Side-chain changes in a minibinder against a ribonuclease P protein

The target is the ribonuclease P protein component from Clostridiales Family XVII. Incertae Sedis.

Target sequence: MAQFQRLKRRADFGRVFRFGRTVGDRYMVLFILSNDGVASRIGFTTQRSAGSAVKRNRIRRRLRALFSLFAENVTPCGDLIILGKKPVLTEDWDRLVHSLHKLLVRAGCLKKQL

Starting binder sequence: HLTEEENFEAMYDVYKEFIDKFLAIIDAGPEPPAVIYRKLEAAKQEVERNNPGLSPEQKANLKGLMERMFAGYLEQAALEAAEANQ

All structures and outcomes here are computed: a score for the predicted interface, rather than an experiment, settles each comparison.

The first design makes K16M in the binder's first helix, where lysine lies against target F17 and hydrogen bonds to T45 and the backbone of T46. Predicted affinity rises sharply, and this becomes the working design. Methionine keeps the F17 contact but gives up both hydrogen bonds. The likely benefit is the removal of a positive charge near target R48.

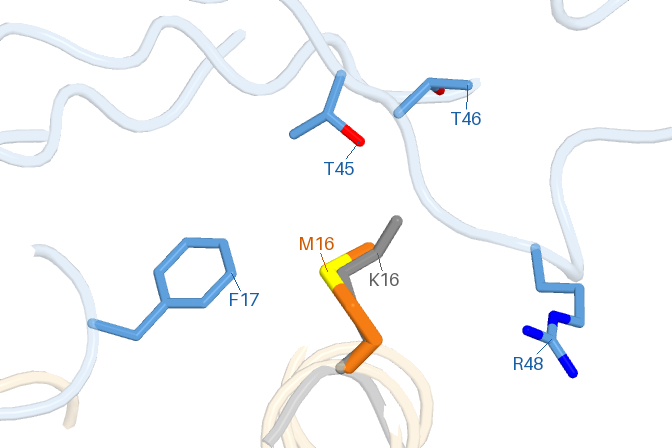
K16M beside target F17, T45, T46 and R48, with the old side chain gray, the new one orange and target residues blue. Only one of the repeated predictions is pictured each time, with dashes for its possible hydrogen bonds; the text counts only contacts that most of the models share.

Two turns along the helix, L23R replaces a leucine that touches target Q47 and K85. This design is expected to be a much weaker binder, so leucine stays. Arginine reaches target V29 and hydrogen bonds to the backbone of D25, but its charge sits close to K85, and the repulsion probably outweighs those additions.

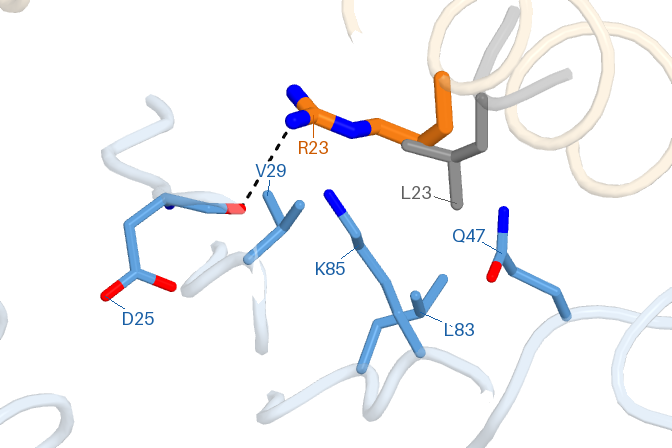
L23R among target D25, V29, Q47 and K85.

The next design combines Y15W, M16Q, I19F and N61Q. Binder Y15, M16 and I19 all touch target F17, with Y15 also meeting G14 and R18, and I19 meeting F31; binder N61 rests against target R18. The result is far inferior by the score and is set aside. Tryptophan loses R18, glutamine 16 leaves F17 for target R48, and phenylalanine adds target L83. Larger rings may fit poorly around F17, though no single mutation can be blamed.

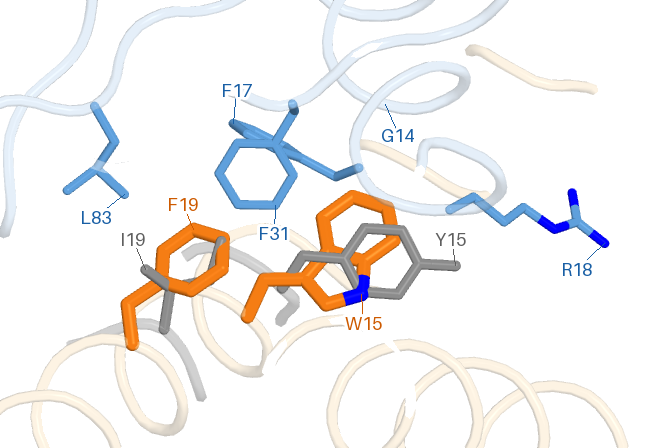
Y15W and I19F with target G14, F17, R18, F31 and L83.

E9D shortens a first-helix glutamate that touches target A11. Predicted affinity holds about level, and the mutation is not kept. Aspartate retains A11 and adds a salt bridge and a backbone hydrogen bond to target R10. The contacts do not explain why these bring no gain.

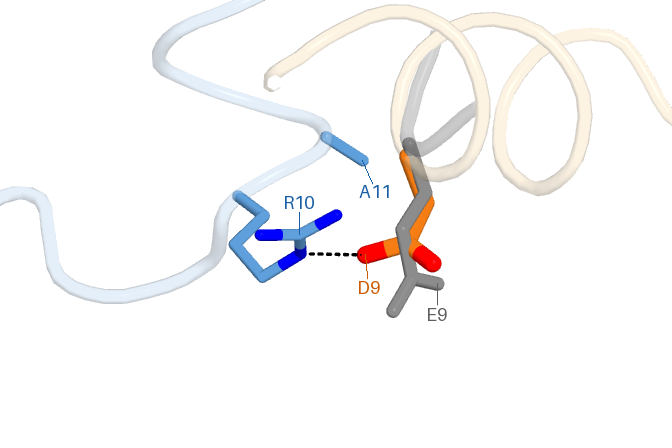
E9D next to target R10 and A11.

Y15R, I19H, D20L and D27E are made together in the first helix. Binder Y15 and I19 cover the patch around target F17, D20 hydrogen bonds to target R48 and S49, and D27 pairs with target K85. Predicted affinity falls steeply, and the working design stands. The variant cannot be placed reliably on the target, so its contacts are unknown. Putting polar groups on an aromatic patch while removing a hydrogen bond acceptor is a plausible cause.

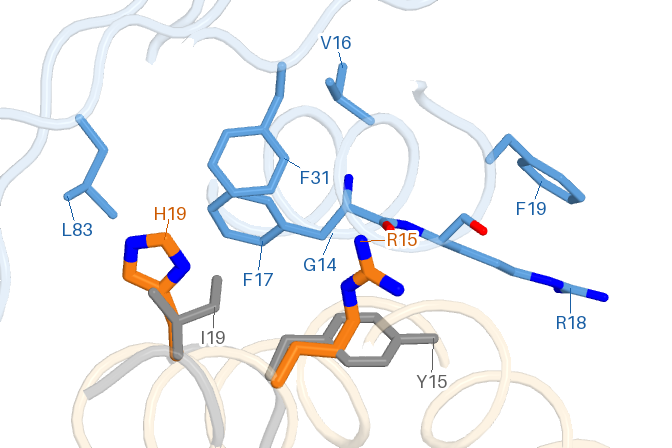
I19H and Y15R laid onto the earlier design's pose, near target G14, F17, R18 and F31.

F8D replaces a first-helix phenylalanine that lies across target A11, G14, R15, R18 and F19. The variant is expected to be a stronger binder and becomes the working design. Aspartate loses F19 but still touches A11, G14 and R15, and it forms a salt bridge with R18, as binder E4 now does too. This arginine-bearing stretch of target helix seems better served by a complementary charge than by a large ring.

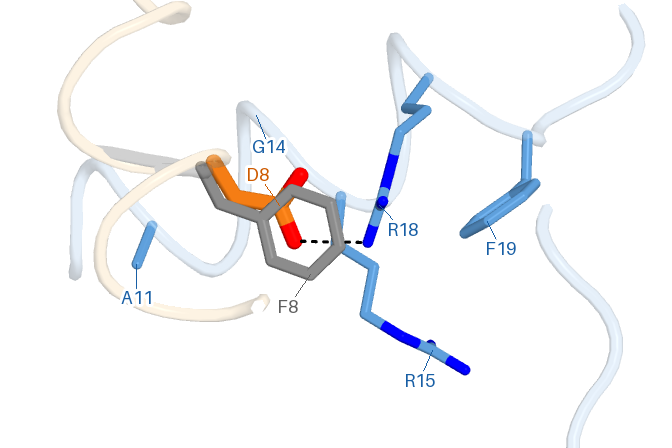
F8D facing target A11, G14, R15, R18 and F19.

Another design carries N7Q, D13G, D20E and G72Y. Binder D13 forms salt bridges with target R10 and R48, and D20 hydrogen bonds to target S49 and the backbone of R48 and S49; binder N7 and G72 only graze the target. Predicted affinity falls, and none of the mutations is kept. Glycine loses both bridges and glutamate loses the S49 bonds, while tyrosine settles on target T22, V23 and G24. The lost polar contacts may count for more than the added surface.

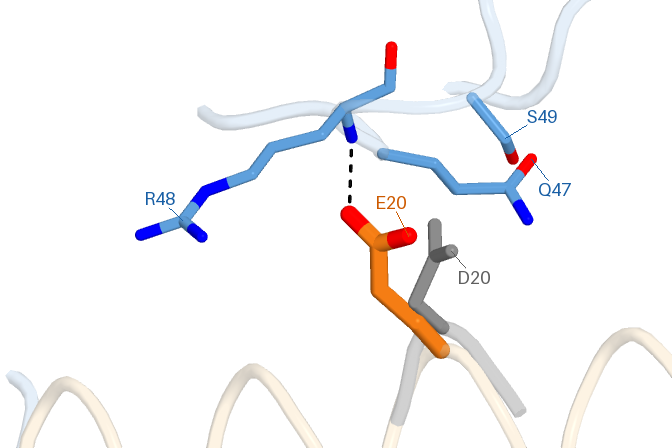
D20E alongside target Q47, R48 and S49.

E9A, S55T, N61Q and A82K come as a group. Binder E9 touches target A11 and N61 touches target R18, while the other two positions have no lasting contact. The design is about equal by the score and is not adopted. Alanine and glutamine keep the same partners, which suggests that position 9 does not need its charge.

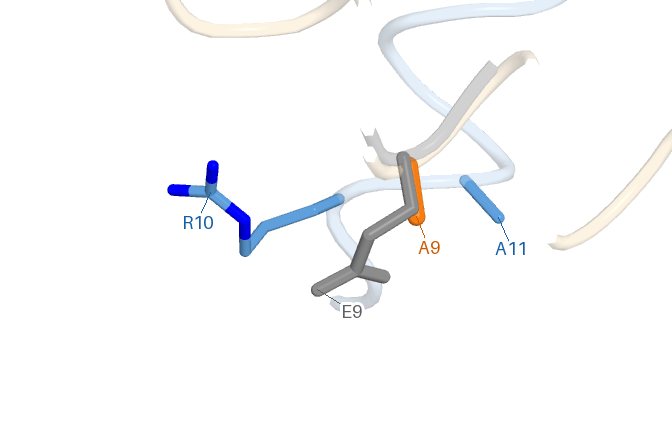
E9A beside target R10 and A11.

In the third helix, Q76R replaces a glutamine that meets target G24 and D25 and hydrogen bonds to R106. Predicted affinity scarcely moves, leaving the working design as it is. Arginine keeps only D25 of those partners and approaches target K85, so attraction to the acid may offset repulsion from the lysine.

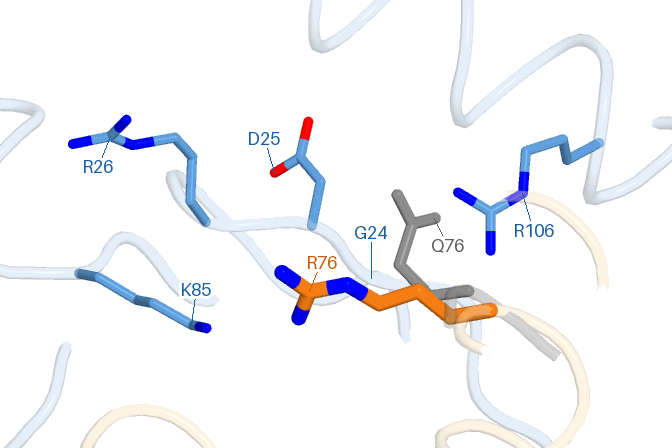
Q76R with target G24, D25, K85 and R106.

The following design joins F22A, N61Q, Q76R and L79H. Binder F22 has no persistent target contact; N61 touches target R18, Q76 meets target G24, D25 and R106, and L79 also leans on R106. The combination is superior by the score, and all four mutations enter the working design. Glutamine and histidine keep their predecessors' partners, while arginine lies on G24 and D25 near target K85. Binder L23 gains target V29 and L83, although binder M69 loses target F31. A small shift in how the helices sit could be responsible, but no one mutation can be credited.

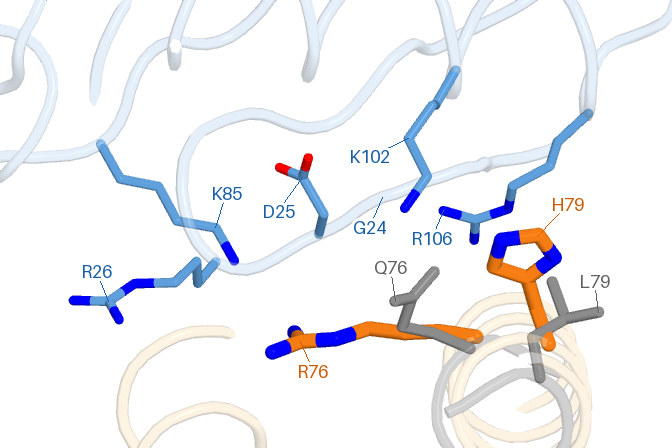
Q76R and L79H near target G24, D25, K85 and R106.

M16Q alone changes the methionine that now touches target F17 and R48. The design is expected to bind about as well, and methionine is retained. Glutamine holds both contacts and adds a hydrogen bond to target T45. That a polar and a nonpolar side chain serve alike supports the inference that lysine's drawback here is its charge.

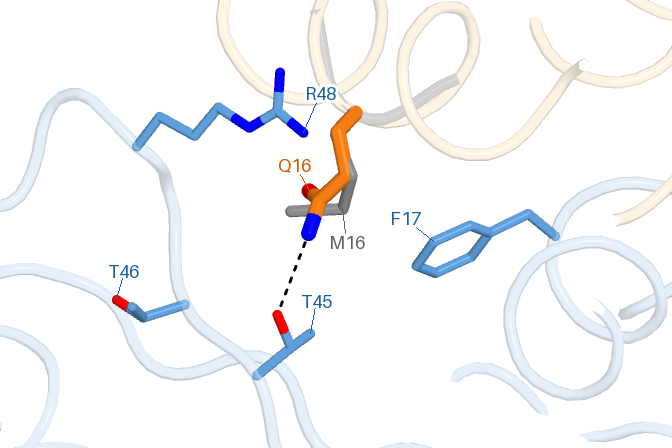
M16Q amid target F17, T45, T46 and R48.

E9D is made on the present working design, where glutamate still touches target A11. Predicted affinity is again essentially unchanged, and glutamate stays. The salt bridge and backbone hydrogen bond to target R10 reappear, perhaps repaying little more than the cost of displacing water.

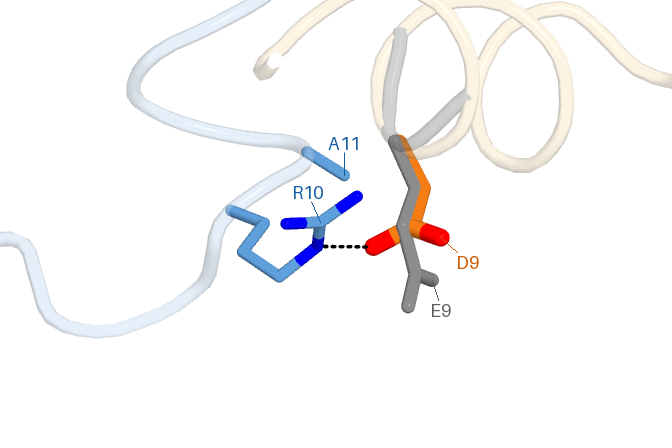
E9D with target R10 and A11.

E5Y, D8Y, E9D and E75I alter four binder acids. E5, D8 and E75 form salt bridges with target R9, R18 and R106 respectively, and binder E9 touches target A11. This design is expected to be a weaker binder and is dropped. All three bridges vanish, along with the one from binder E4 to R18, although aspartate 9 pairs with target R10. Tyrosine 8 covers the same residues as the original phenylalanine. Poorer charge complementarity is the likely cause, in keeping with the F8D result.

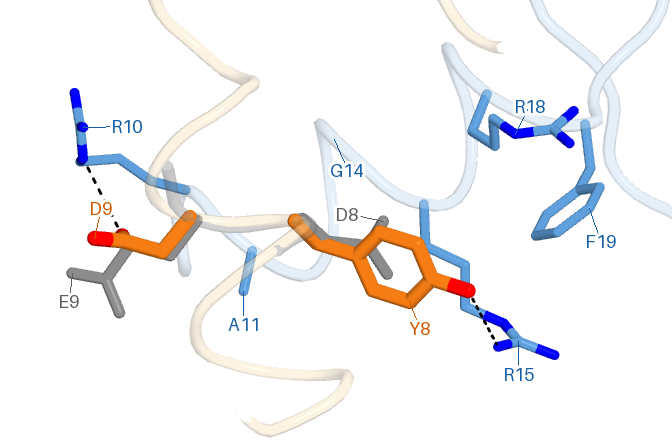
D8Y and E9D opposite target R10, A11, G14, R15, R18 and F19.

Next come E9A, Y15F, A34E and A60K. Binder Y15 lies against target G14, F17 and R18, and E9 against target A11, while neither alanine holds a contact. The score shows no real difference, and the working design is unchanged. Phenylalanine preserves the tyrosine's contacts, suggesting that the hydroxyl is dispensable.

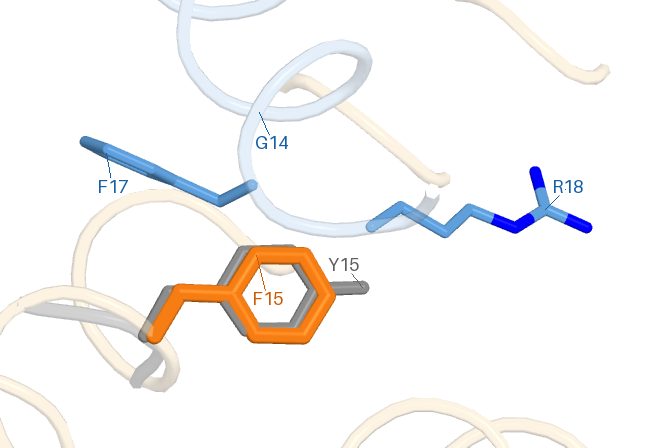
Y15F against target G14, F17 and R18.

A related design has E9A, A34E, E57K and F70Y. Of the original residues, only E9 steadily touches the target, at A11. Predicted affinity stays about the same, and the set is not carried forward. Alanine keeps A11, and lysine 57 comes near target R18 with no evident net penalty, perhaps because a flexible side chain at the rim can turn toward water.

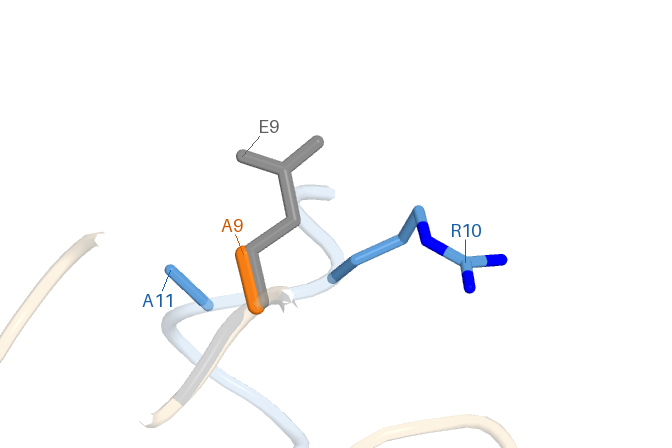
E9A near target R10 and A11.

E75Y replaces the third-helix glutamate that forms a salt bridge with target R106. The two designs are comparable by the score, so glutamate remains. Tyrosine lies against R106 and hydrogen bonds to its backbone, which may compensate for the lost ion pair.

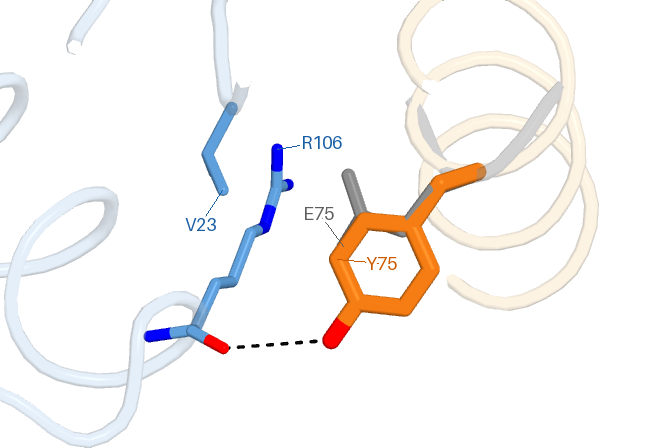
E75Y beside target V23 and R106.

Y12M changes a first-helix tyrosine nestled against target R10, F13 and F17. The variant is expected to be a similarly strong binder and is not taken up. Methionine reaches the same residues, implying that nonpolar bulk matters more here than an aromatic ring.

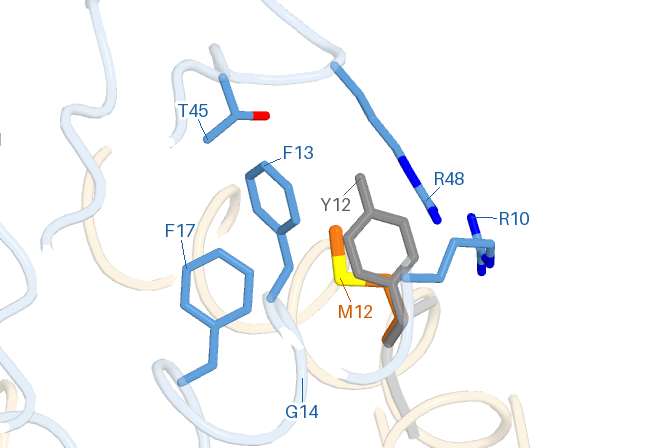
Y12M among target R10, F13, G14 and F17.

H79E puts an acid in place of the third-helix histidine resting on target R106. Predicted affinity shows little change, and histidine is kept. Glutamate touches R106 without forming a salt bridge, which may be why the added charge does not help.

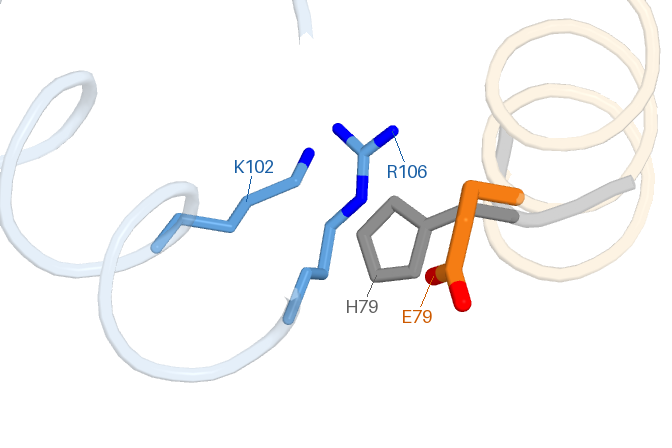
H79E near target K102 and R106.

The best design overall is the working design carrying F8D, K16M, F22A, N61Q, Q76R and L79H. It is expected to be a much stronger binder than the start, and its interface is predicted with confidence.

Final binder sequence: HLTEEENDEAMYDVYMEFIDKALAIIDAGPEPPAVIYRKLEAAKQEVERNNPGLSPEQKAQLKGLMERMFAGYLERAAHEAAEANQ

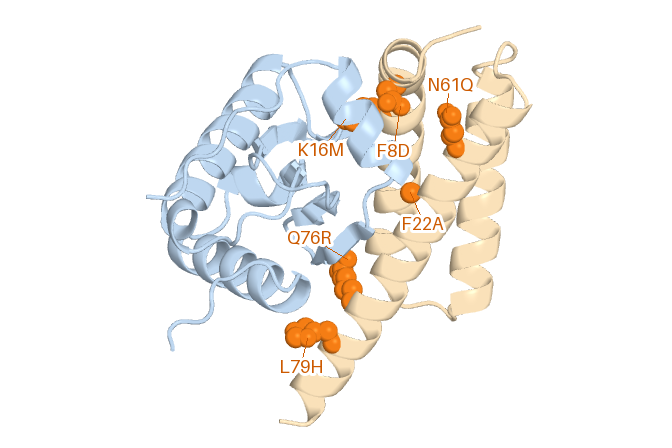
The whole final complex, with the target pale blue, the binder pale orange and the side chains that differ from the start as orange spheres.

Against this target, the predictions favor a helix with an uncharged core flanked by acids. Binder positions 12, 15, 16 and 19 surround target F17. Tyrosine or methionine serves at 12, tyrosine or phenylalanine at 15, methionine or glutamine at 16, and isoleucine at 19. Leucine at 23 extends this surface toward target V29 and L83. Around the core, binder E4 and D8 pair with target R18, E5 with R9, D13 with R10 and R48, and D27 with K85, while binder D20 hydrogen bonds to target S49. Of these acids, only D8 has its benefit isolated by a single mutation. Binder position 9 and third-helix positions 61, 75, 76 and 79 are more permissive.

The predictions most clearly disfavor positive charge at binder positions 16 and 23, close to the target's own basic residues. On the less direct evidence of grouped mutations, they also argue against larger rings or polar replacements at 15 and 19, and against giving up the aspartates at 8, 13 and 20.